Designing a minibinder against a RelE/ParE family toxin

An arginine projected from a helix of the target, a type II toxin-antitoxin RelE/ParE family toxin from Oscillospiraceae, at one end of a site that ran across two helices to the edge of a strand. Every structure and binding outcome here was computed, and none was measured.

Target sequence: MYKLKITPAAAGDLAEISAYISMQLHNPQAARRIAKNITHDLRLLQQNPHLGFSVSSKIGRETNLRALLSGNYFLFYCVENETIQISRILDGRQDYLRVLFRTEEEK

Starting 71-residue binder: PPPIFLLLLSLAFLRLVRRAYRAARRRGDRAVRRLVSSFYRAFRRVLRIVLGNDNVEVEPPEGAEEEEEEE

Co-folded model of the target and the binder:
């Protein structure tokens, strides 16, 4: 079983997703369901880190970034030294490539 | 209560902790860095419960990487 390493950005992403659904959309039951689905899929990655697809084929650039779709959310991660590092958790319906590869200088 | 509710609560506090840390880190406050580091260790424990295994690590935010001792 692989070690799972959560970055501060990915933890924040999950927190913002949960808050948005429960508070802005007034749907705490959906927020619970989505958190369950994401954590379930994180556990699946610990057992098989190749469940996702390589992002390099999507952007035409070399990267070791992989993605797994969990409901409407992409789990972006890389695998190195028997460790899965979760980089971001992003809504798949947004321009997630821009969010993934932009420099965080203005927010 | 199921562990998922503990995770949801922890995520709500994580938002507050991240906001507070961004506001406070310019002051270089050691007490704030220690509290933030301790919260991230608690958050790791919640994730380990939800995922059902101990093969989980959580990186603290930049500047809050205090000495990480085994629990």

That arginine, Arg32, lay against the start of the binder's first helix, which continued across the target's Leu14, Ala15 and Ala11. The second helix reached the target's Thr39 and Arg43, and a short strand paired with the backbone of its Leu4 and Ile6. Each design changed the binder alone and was compared with the baseline, the best design up to that point.

Design 1. Our model estimated that arginine 33 to leucine boosted binding. Neither side chain made steady contact with the target from this position in the second helix, so the contacts did not explain the gain. This design became the baseline.

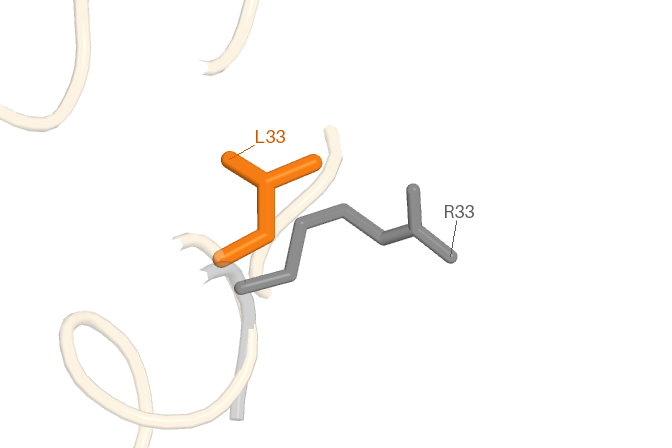
Arginine 33 to leucine, with no target residue near enough to draw; in close-ups, old side chains are gray, new ones orange and target residues blue. Throughout, dashed lines are the polar contacts of just the one model drawn; the discussion ignores those that don't recur across predictions.

Design 2. With glutamate 57 to aspartate, the binder's predicted hold stayed about the same. Both residues lay against the target's Lys3 and hydrogen-bonded through the backbone to its Leu4 and Ile6. Aspartate added a salt bridge to Lys3, but the strand pairing, which either residue could supply, probably mattered more. The baseline stood.

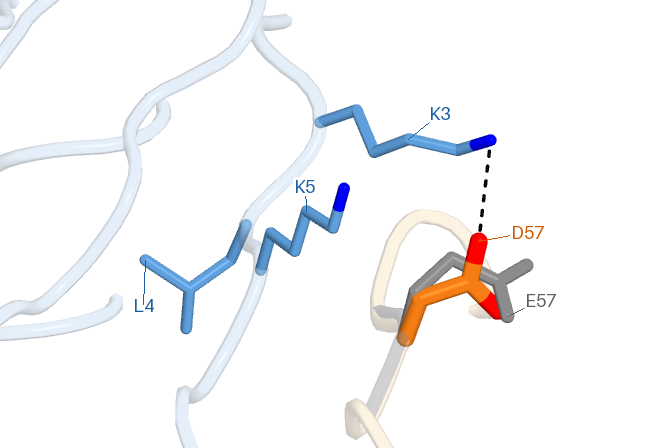
Glutamate 57 to aspartate beside target Lys3, Leu4 and Lys5.

Design 3. For predicted binding, arginine 15 to methionine was of little consequence, and it was not kept. Methionine covered the target's Ala15, Glu16 and Ala19 as arginine had, but lost the salt bridge to Glu16. The binder's Arg18 took over that bridge, giving up its hydrogen bond to the backbone of target Pro8, and this may have compensated.

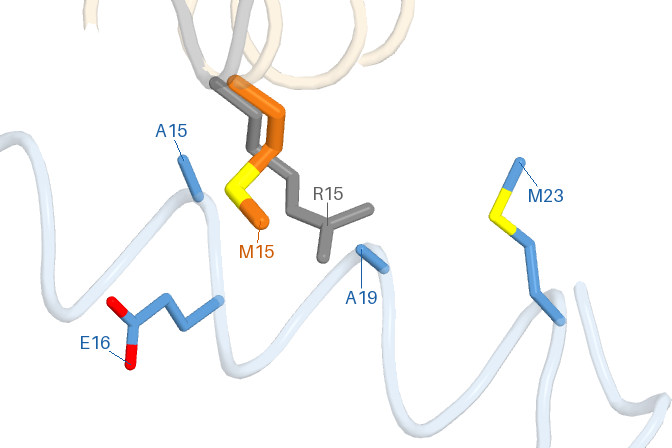
Arginine 15 to methionine near target Ala15, Glu16, Ala19 and Met23.

Design 4. Per the model, arginine 15 to tyrosine probably lowered affinity, so arginine stayed. Tyrosine touched the same three target residues plus Met23, without the salt bridge. Since methionine had also lacked that bridge, the likelier problem was a broad, rigid ring where a slender, flexible chain fitted.

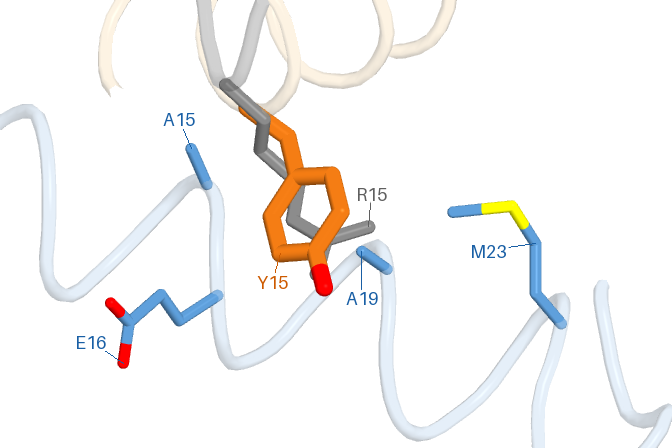
Arginine 15 to tyrosine near target Ala15, Glu16, Ala19 and Met23.

Design 5. Leucine 51 to isoleucine, asparagine 55 to valine and valine 56 to tyrosine together drew a far weaker binding prediction and were discarded. In the baseline, Leu51 had met the target's Thr39 and Arg43, Asn55 had made backbone hydrogen bonds to its Leu4 and Gln46, and Val56 had only grazed it. The variant could not be placed reliably, and no single change could be blamed.

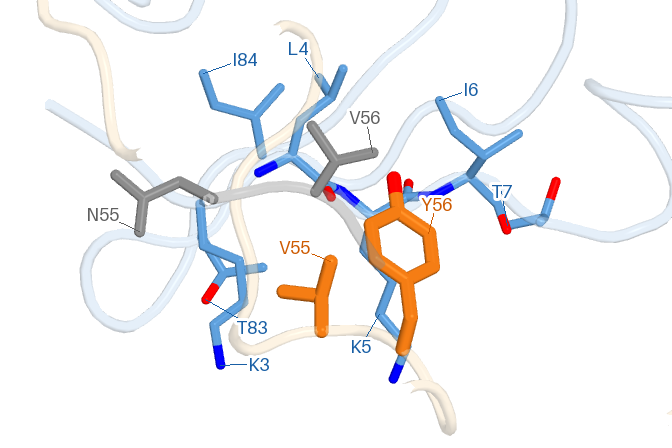
Asparagine 55 to valine and valine 56 to tyrosine, overlaid on the baseline's pose by target Lys3 through Thr7.

Design 6. Our model estimated that asparagine 53 to threonine left binding about level. This loop position traded contact with the target's Met1 and a hydrogen bond to Gln46 for packing against Arg43, apparently an even exchange. Asparagine was retained.

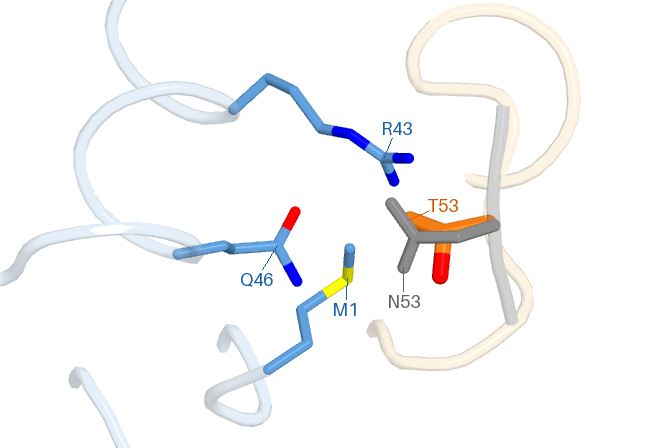
Asparagine 53 to threonine among target Met1, Arg43 and Gln46.

Design 7. With arginine 18 to lysine in place, the expected grip hardly moved, and the baseline remained. Arginine had rested on the target's Gly12 and hydrogen-bonded to the backbone of Pro8, whereas lysine only brushed Gly12 and Glu106. As in design 3, that hydrogen bond seemed dispensable.

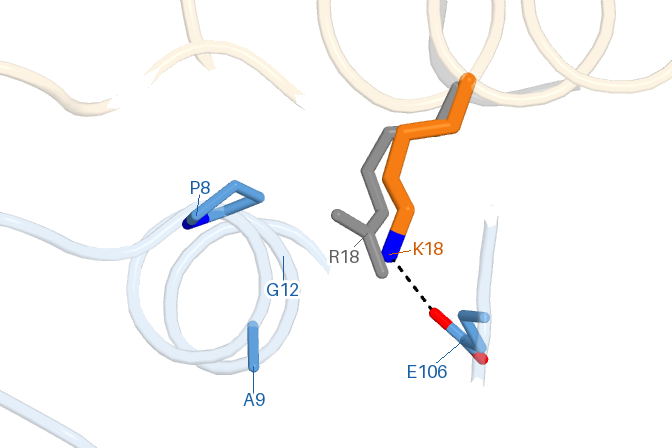
Arginine 18 to lysine near target Pro8, Gly12 and Glu106.

Design 8. For modelled binding, isoleucine 4 to valine, glycine 52 to aspartate and asparagine 55 to phenylalanine were very harmful together, and were dropped. The first helix slid, moving position 4 from the target's Arg32, Ala35 and Lys36 to Ser18, and pulling the binder's Leu11 off target Leu14 and Ala15. Asp52 gained a backbone hydrogen bond to target Arg43, while Phe55 lost the one to Gln46. Which change drove the shift was unclear.

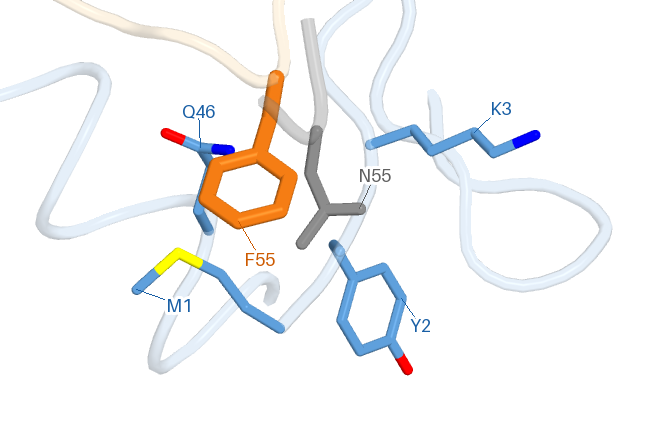
Asparagine 55 to phenylalanine near target Met1, Tyr2, Lys3 and Gln46.

Design 9. Per the model, isoleucine 4 to methionine, leucine 16 to alanine and proline 60 to isoleucine probably left affinity much as it was. Methionine kept the target's Ala35 and Lys36 but released Arg32. Position 16 had no steady contact either way, and position 60 still only skimmed target Pro8. The set was not adopted.

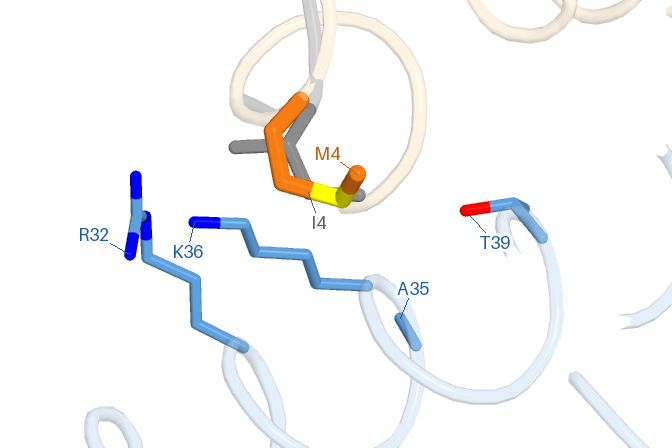
Isoleucine 4 to methionine near target Arg32, Ala35, Lys36 and Thr39.

Design 10. For valine 58 to arginine, the computed verdict was far weaker binding, and valine stayed. Valine, well suited to a strand, had packed against the target's Ile6; with arginine, no dependable pose emerged. A long, charged chain probably could not be accommodated at this hydrophobic contact, close to the target's Lys3 and Lys5.

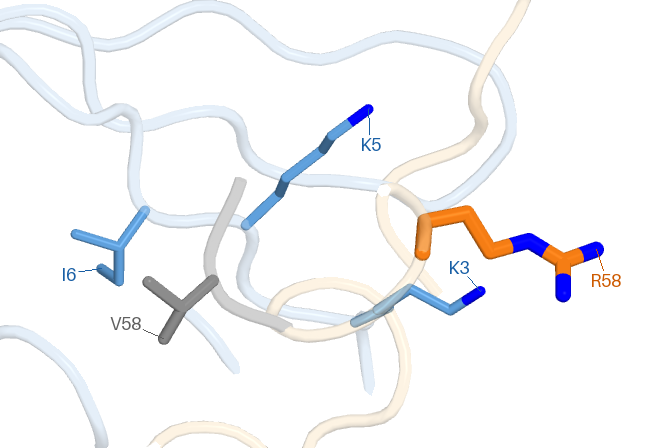
Valine 58 to arginine, overlaid on the baseline's pose by target Lys3, Lys5 and Ile6.

Design 11. Our model estimated that isoleucine 4 to tyrosine, leucine 7 to glutamine and proline 60 to isoleucine diminished binding, and they were set aside. Tyrosine kept the target's Arg32 and Lys36 but lost Ala35. Glutamine hydrogen-bonded to target Thr39, which leucine had scarcely reached, and position 60 remained marginal. Poorer hydrophobic packing along the first helix was a plausible cause, though no change was isolated.

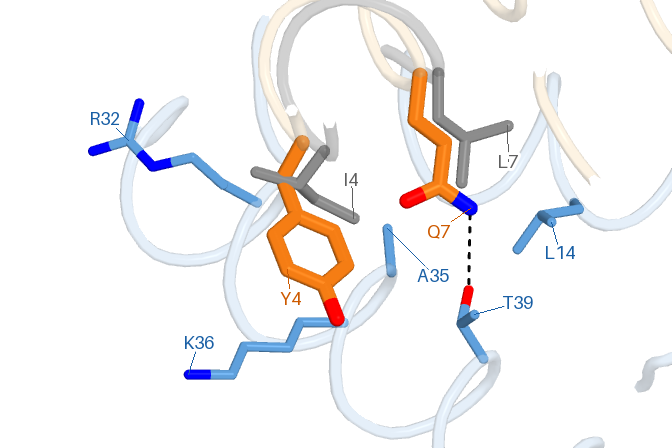
Isoleucine 4 to tyrosine and leucine 7 to glutamine near target Leu14, Arg32, Ala35, Lys36 and Thr39.

Design 12. Given alanine 12 to phenylalanine, the predicted hold was essentially unaltered. Alanine had made no steady contact, while the ring reached from the first helix to the target's Met23, perhaps too peripheral a contact to help. The baseline was kept.

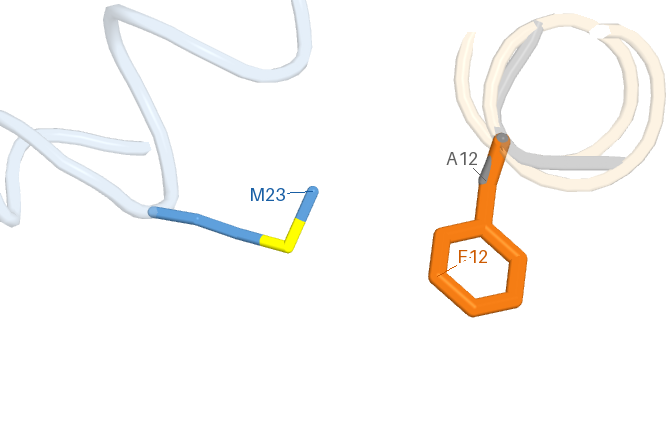
Alanine 12 to phenylalanine beside target Met23.

Design 13. For predicted binding, phenylalanine 5 to serine made little difference and was not carried forward. The ring had touched the target's Arg32 in the starting design but had no steady contact in the baseline. Serine hydrogen-bonded to Arg32, suggesting that the position could take a polar group.

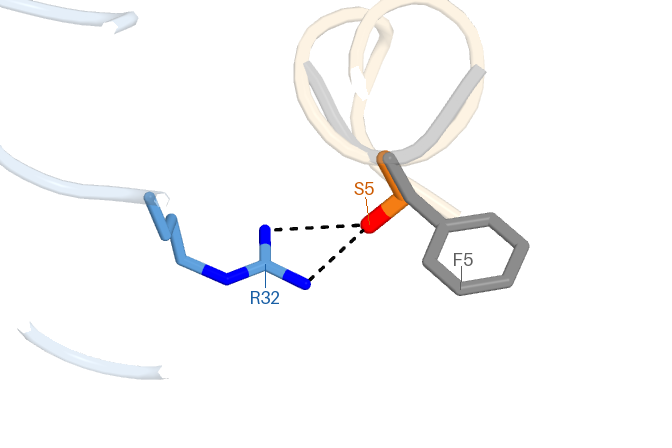
Phenylalanine 5 to serine beside target Arg32.

Design 14. Per the model, leucine 9 to proline probably lowered affinity sharply, and it was rejected. Leucine had no steady target contact, but proline lacks the amide hydrogen a helix needs and likely distorted the first helix. The binder's Ile4 left the target's Arg32, Ala35 and Lys36, and its Phe5 landed on target Leu14, Ser18 and Ile21.

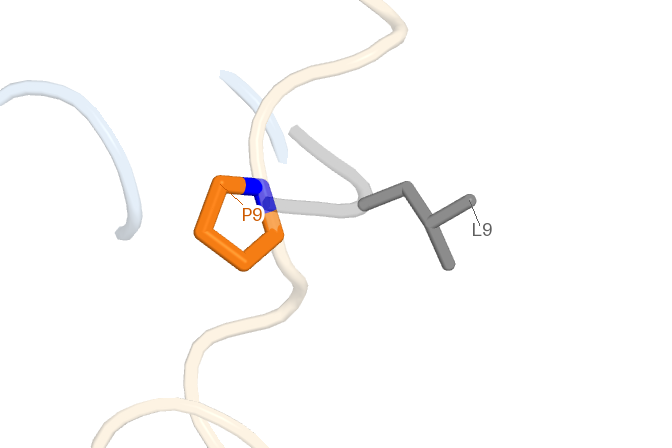
Leucine 9 to proline, with the old binder overlaid on the new pose and no target residue near enough to draw.

Design 15. Leucine 11 to proline, valine 50 to alanine and proline 61 to leucine were jointly predicted to bind far worse, and the baseline stood. The original residues had covered the target's Leu14 and Ala15, Thr39, and Pro8, respectively; the variant found no trustworthy placement. A mid-helix proline was an obvious suspect, but all three changes altered contacts.

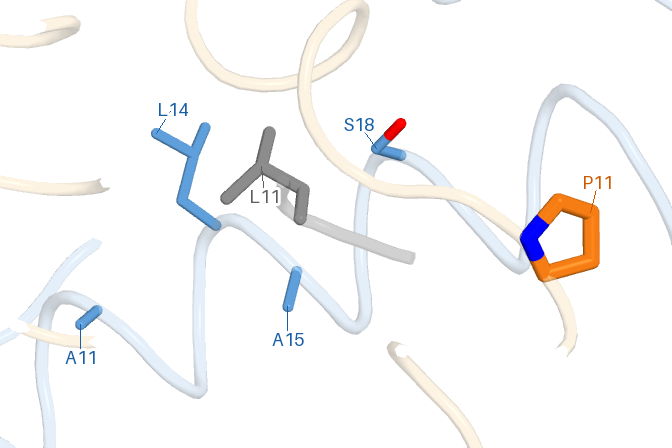
Leucine 11 to proline, overlaid on the baseline's pose by target Ala11, Leu14, Ala15 and Ser18.

Design 16. Our model estimated that isoleucine 4 to glutamine, asparagine 53 to histidine and glutamate 59 to phenylalanine weakened binding, so none was kept. Glutamine lost the target's Ala35, and histidine held Gln46 but lost Met1. Phenylalanine preserved the backbone bond to target Ile6 and added packing on Thr7 and Gln85, but removed a negative charge beside Lys5. Their separate effects were unresolved.

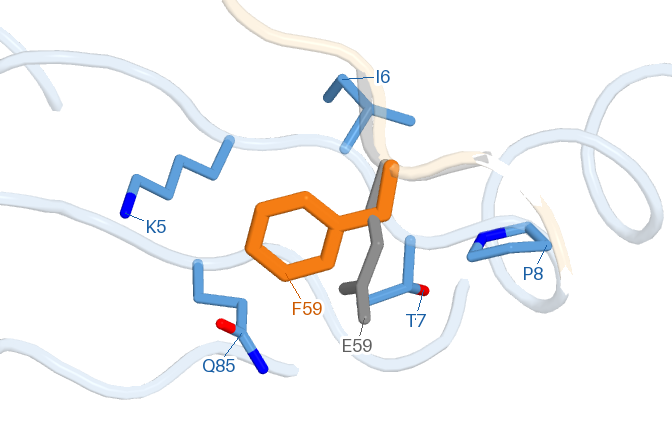
Glutamate 59 to phenylalanine near target Lys5, Ile6, Thr7, Pro8 and Gln85.

Design 17. With proline 1 to serine, isoleucine 4 to methionine and phenylalanine 5 to aspartate, the predicted hold tightened, and this became the baseline. Ser1 came lightly against the target's Arg32, which proline had not steadily touched. Met4 again covered Ala35 and Lys36 while releasing Arg32, and Asp5 formed a salt bridge to that arginine, where phenylalanine had lacked steady contact. The charge pairing was an attractive explanation, but aspartate was never tried alone.

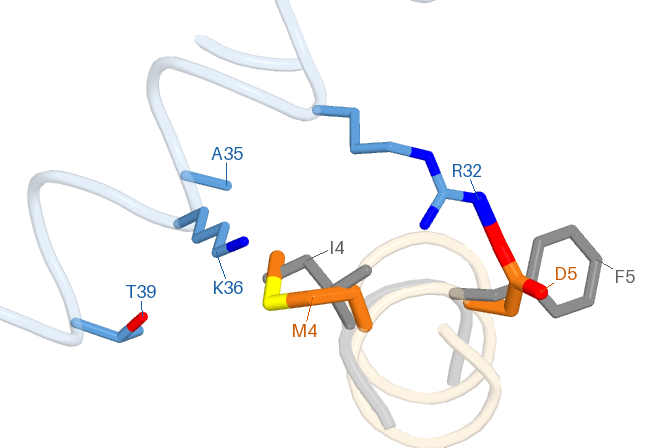
Isoleucine 4 to methionine and phenylalanine 5 to aspartate near target Arg32, Ala35, Lys36 and Thr39.

Design 17 was the best overall, carrying Ser1, Met4, Asp5 and Leu33. It had a confidently modelled interface and was predicted to bind far better than the start.

Final sequence: SPPMDLLLLSLAFLRLVRRAYRAARRRGDRAVLRLVSSFYRAFRRVLRIVLGNDNVEVEPPEGAEEEEEEE

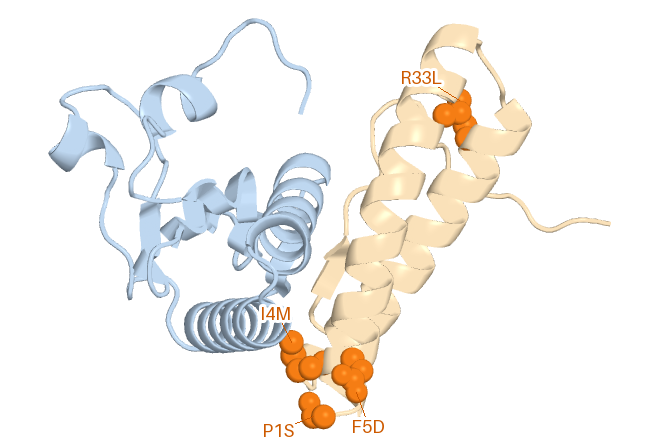
The final complex, target pale blue and binder pale orange, with side chains that differ from the start as orange spheres.

Taken together, the predictions favored an unbroken first helix, with leucines at binder positions 8, 11 and 14 covering the target's Arg32, Leu14, Ala15 and Ala11. They favored isoleucine or methionine at 4 against target Ala35 and Lys36, tentatively an acid at 5 facing Arg32, and a long, flexible chain at 15. In the second helix, the best design paired Val50 and Leu51 with target Thr39 and kept Leu33 away from the interface. Along the target's strand, the predictions favored backbone pairing through binder positions 55, 57 and 59, with either acid at 57 and a compact hydrophobic residue at 58 against target Ile6. They disfavored proline within the first helix, tyrosine at 15 and arginine at 58, and, less certainly, replacing Asn55, which was only ever changed alongside other residues.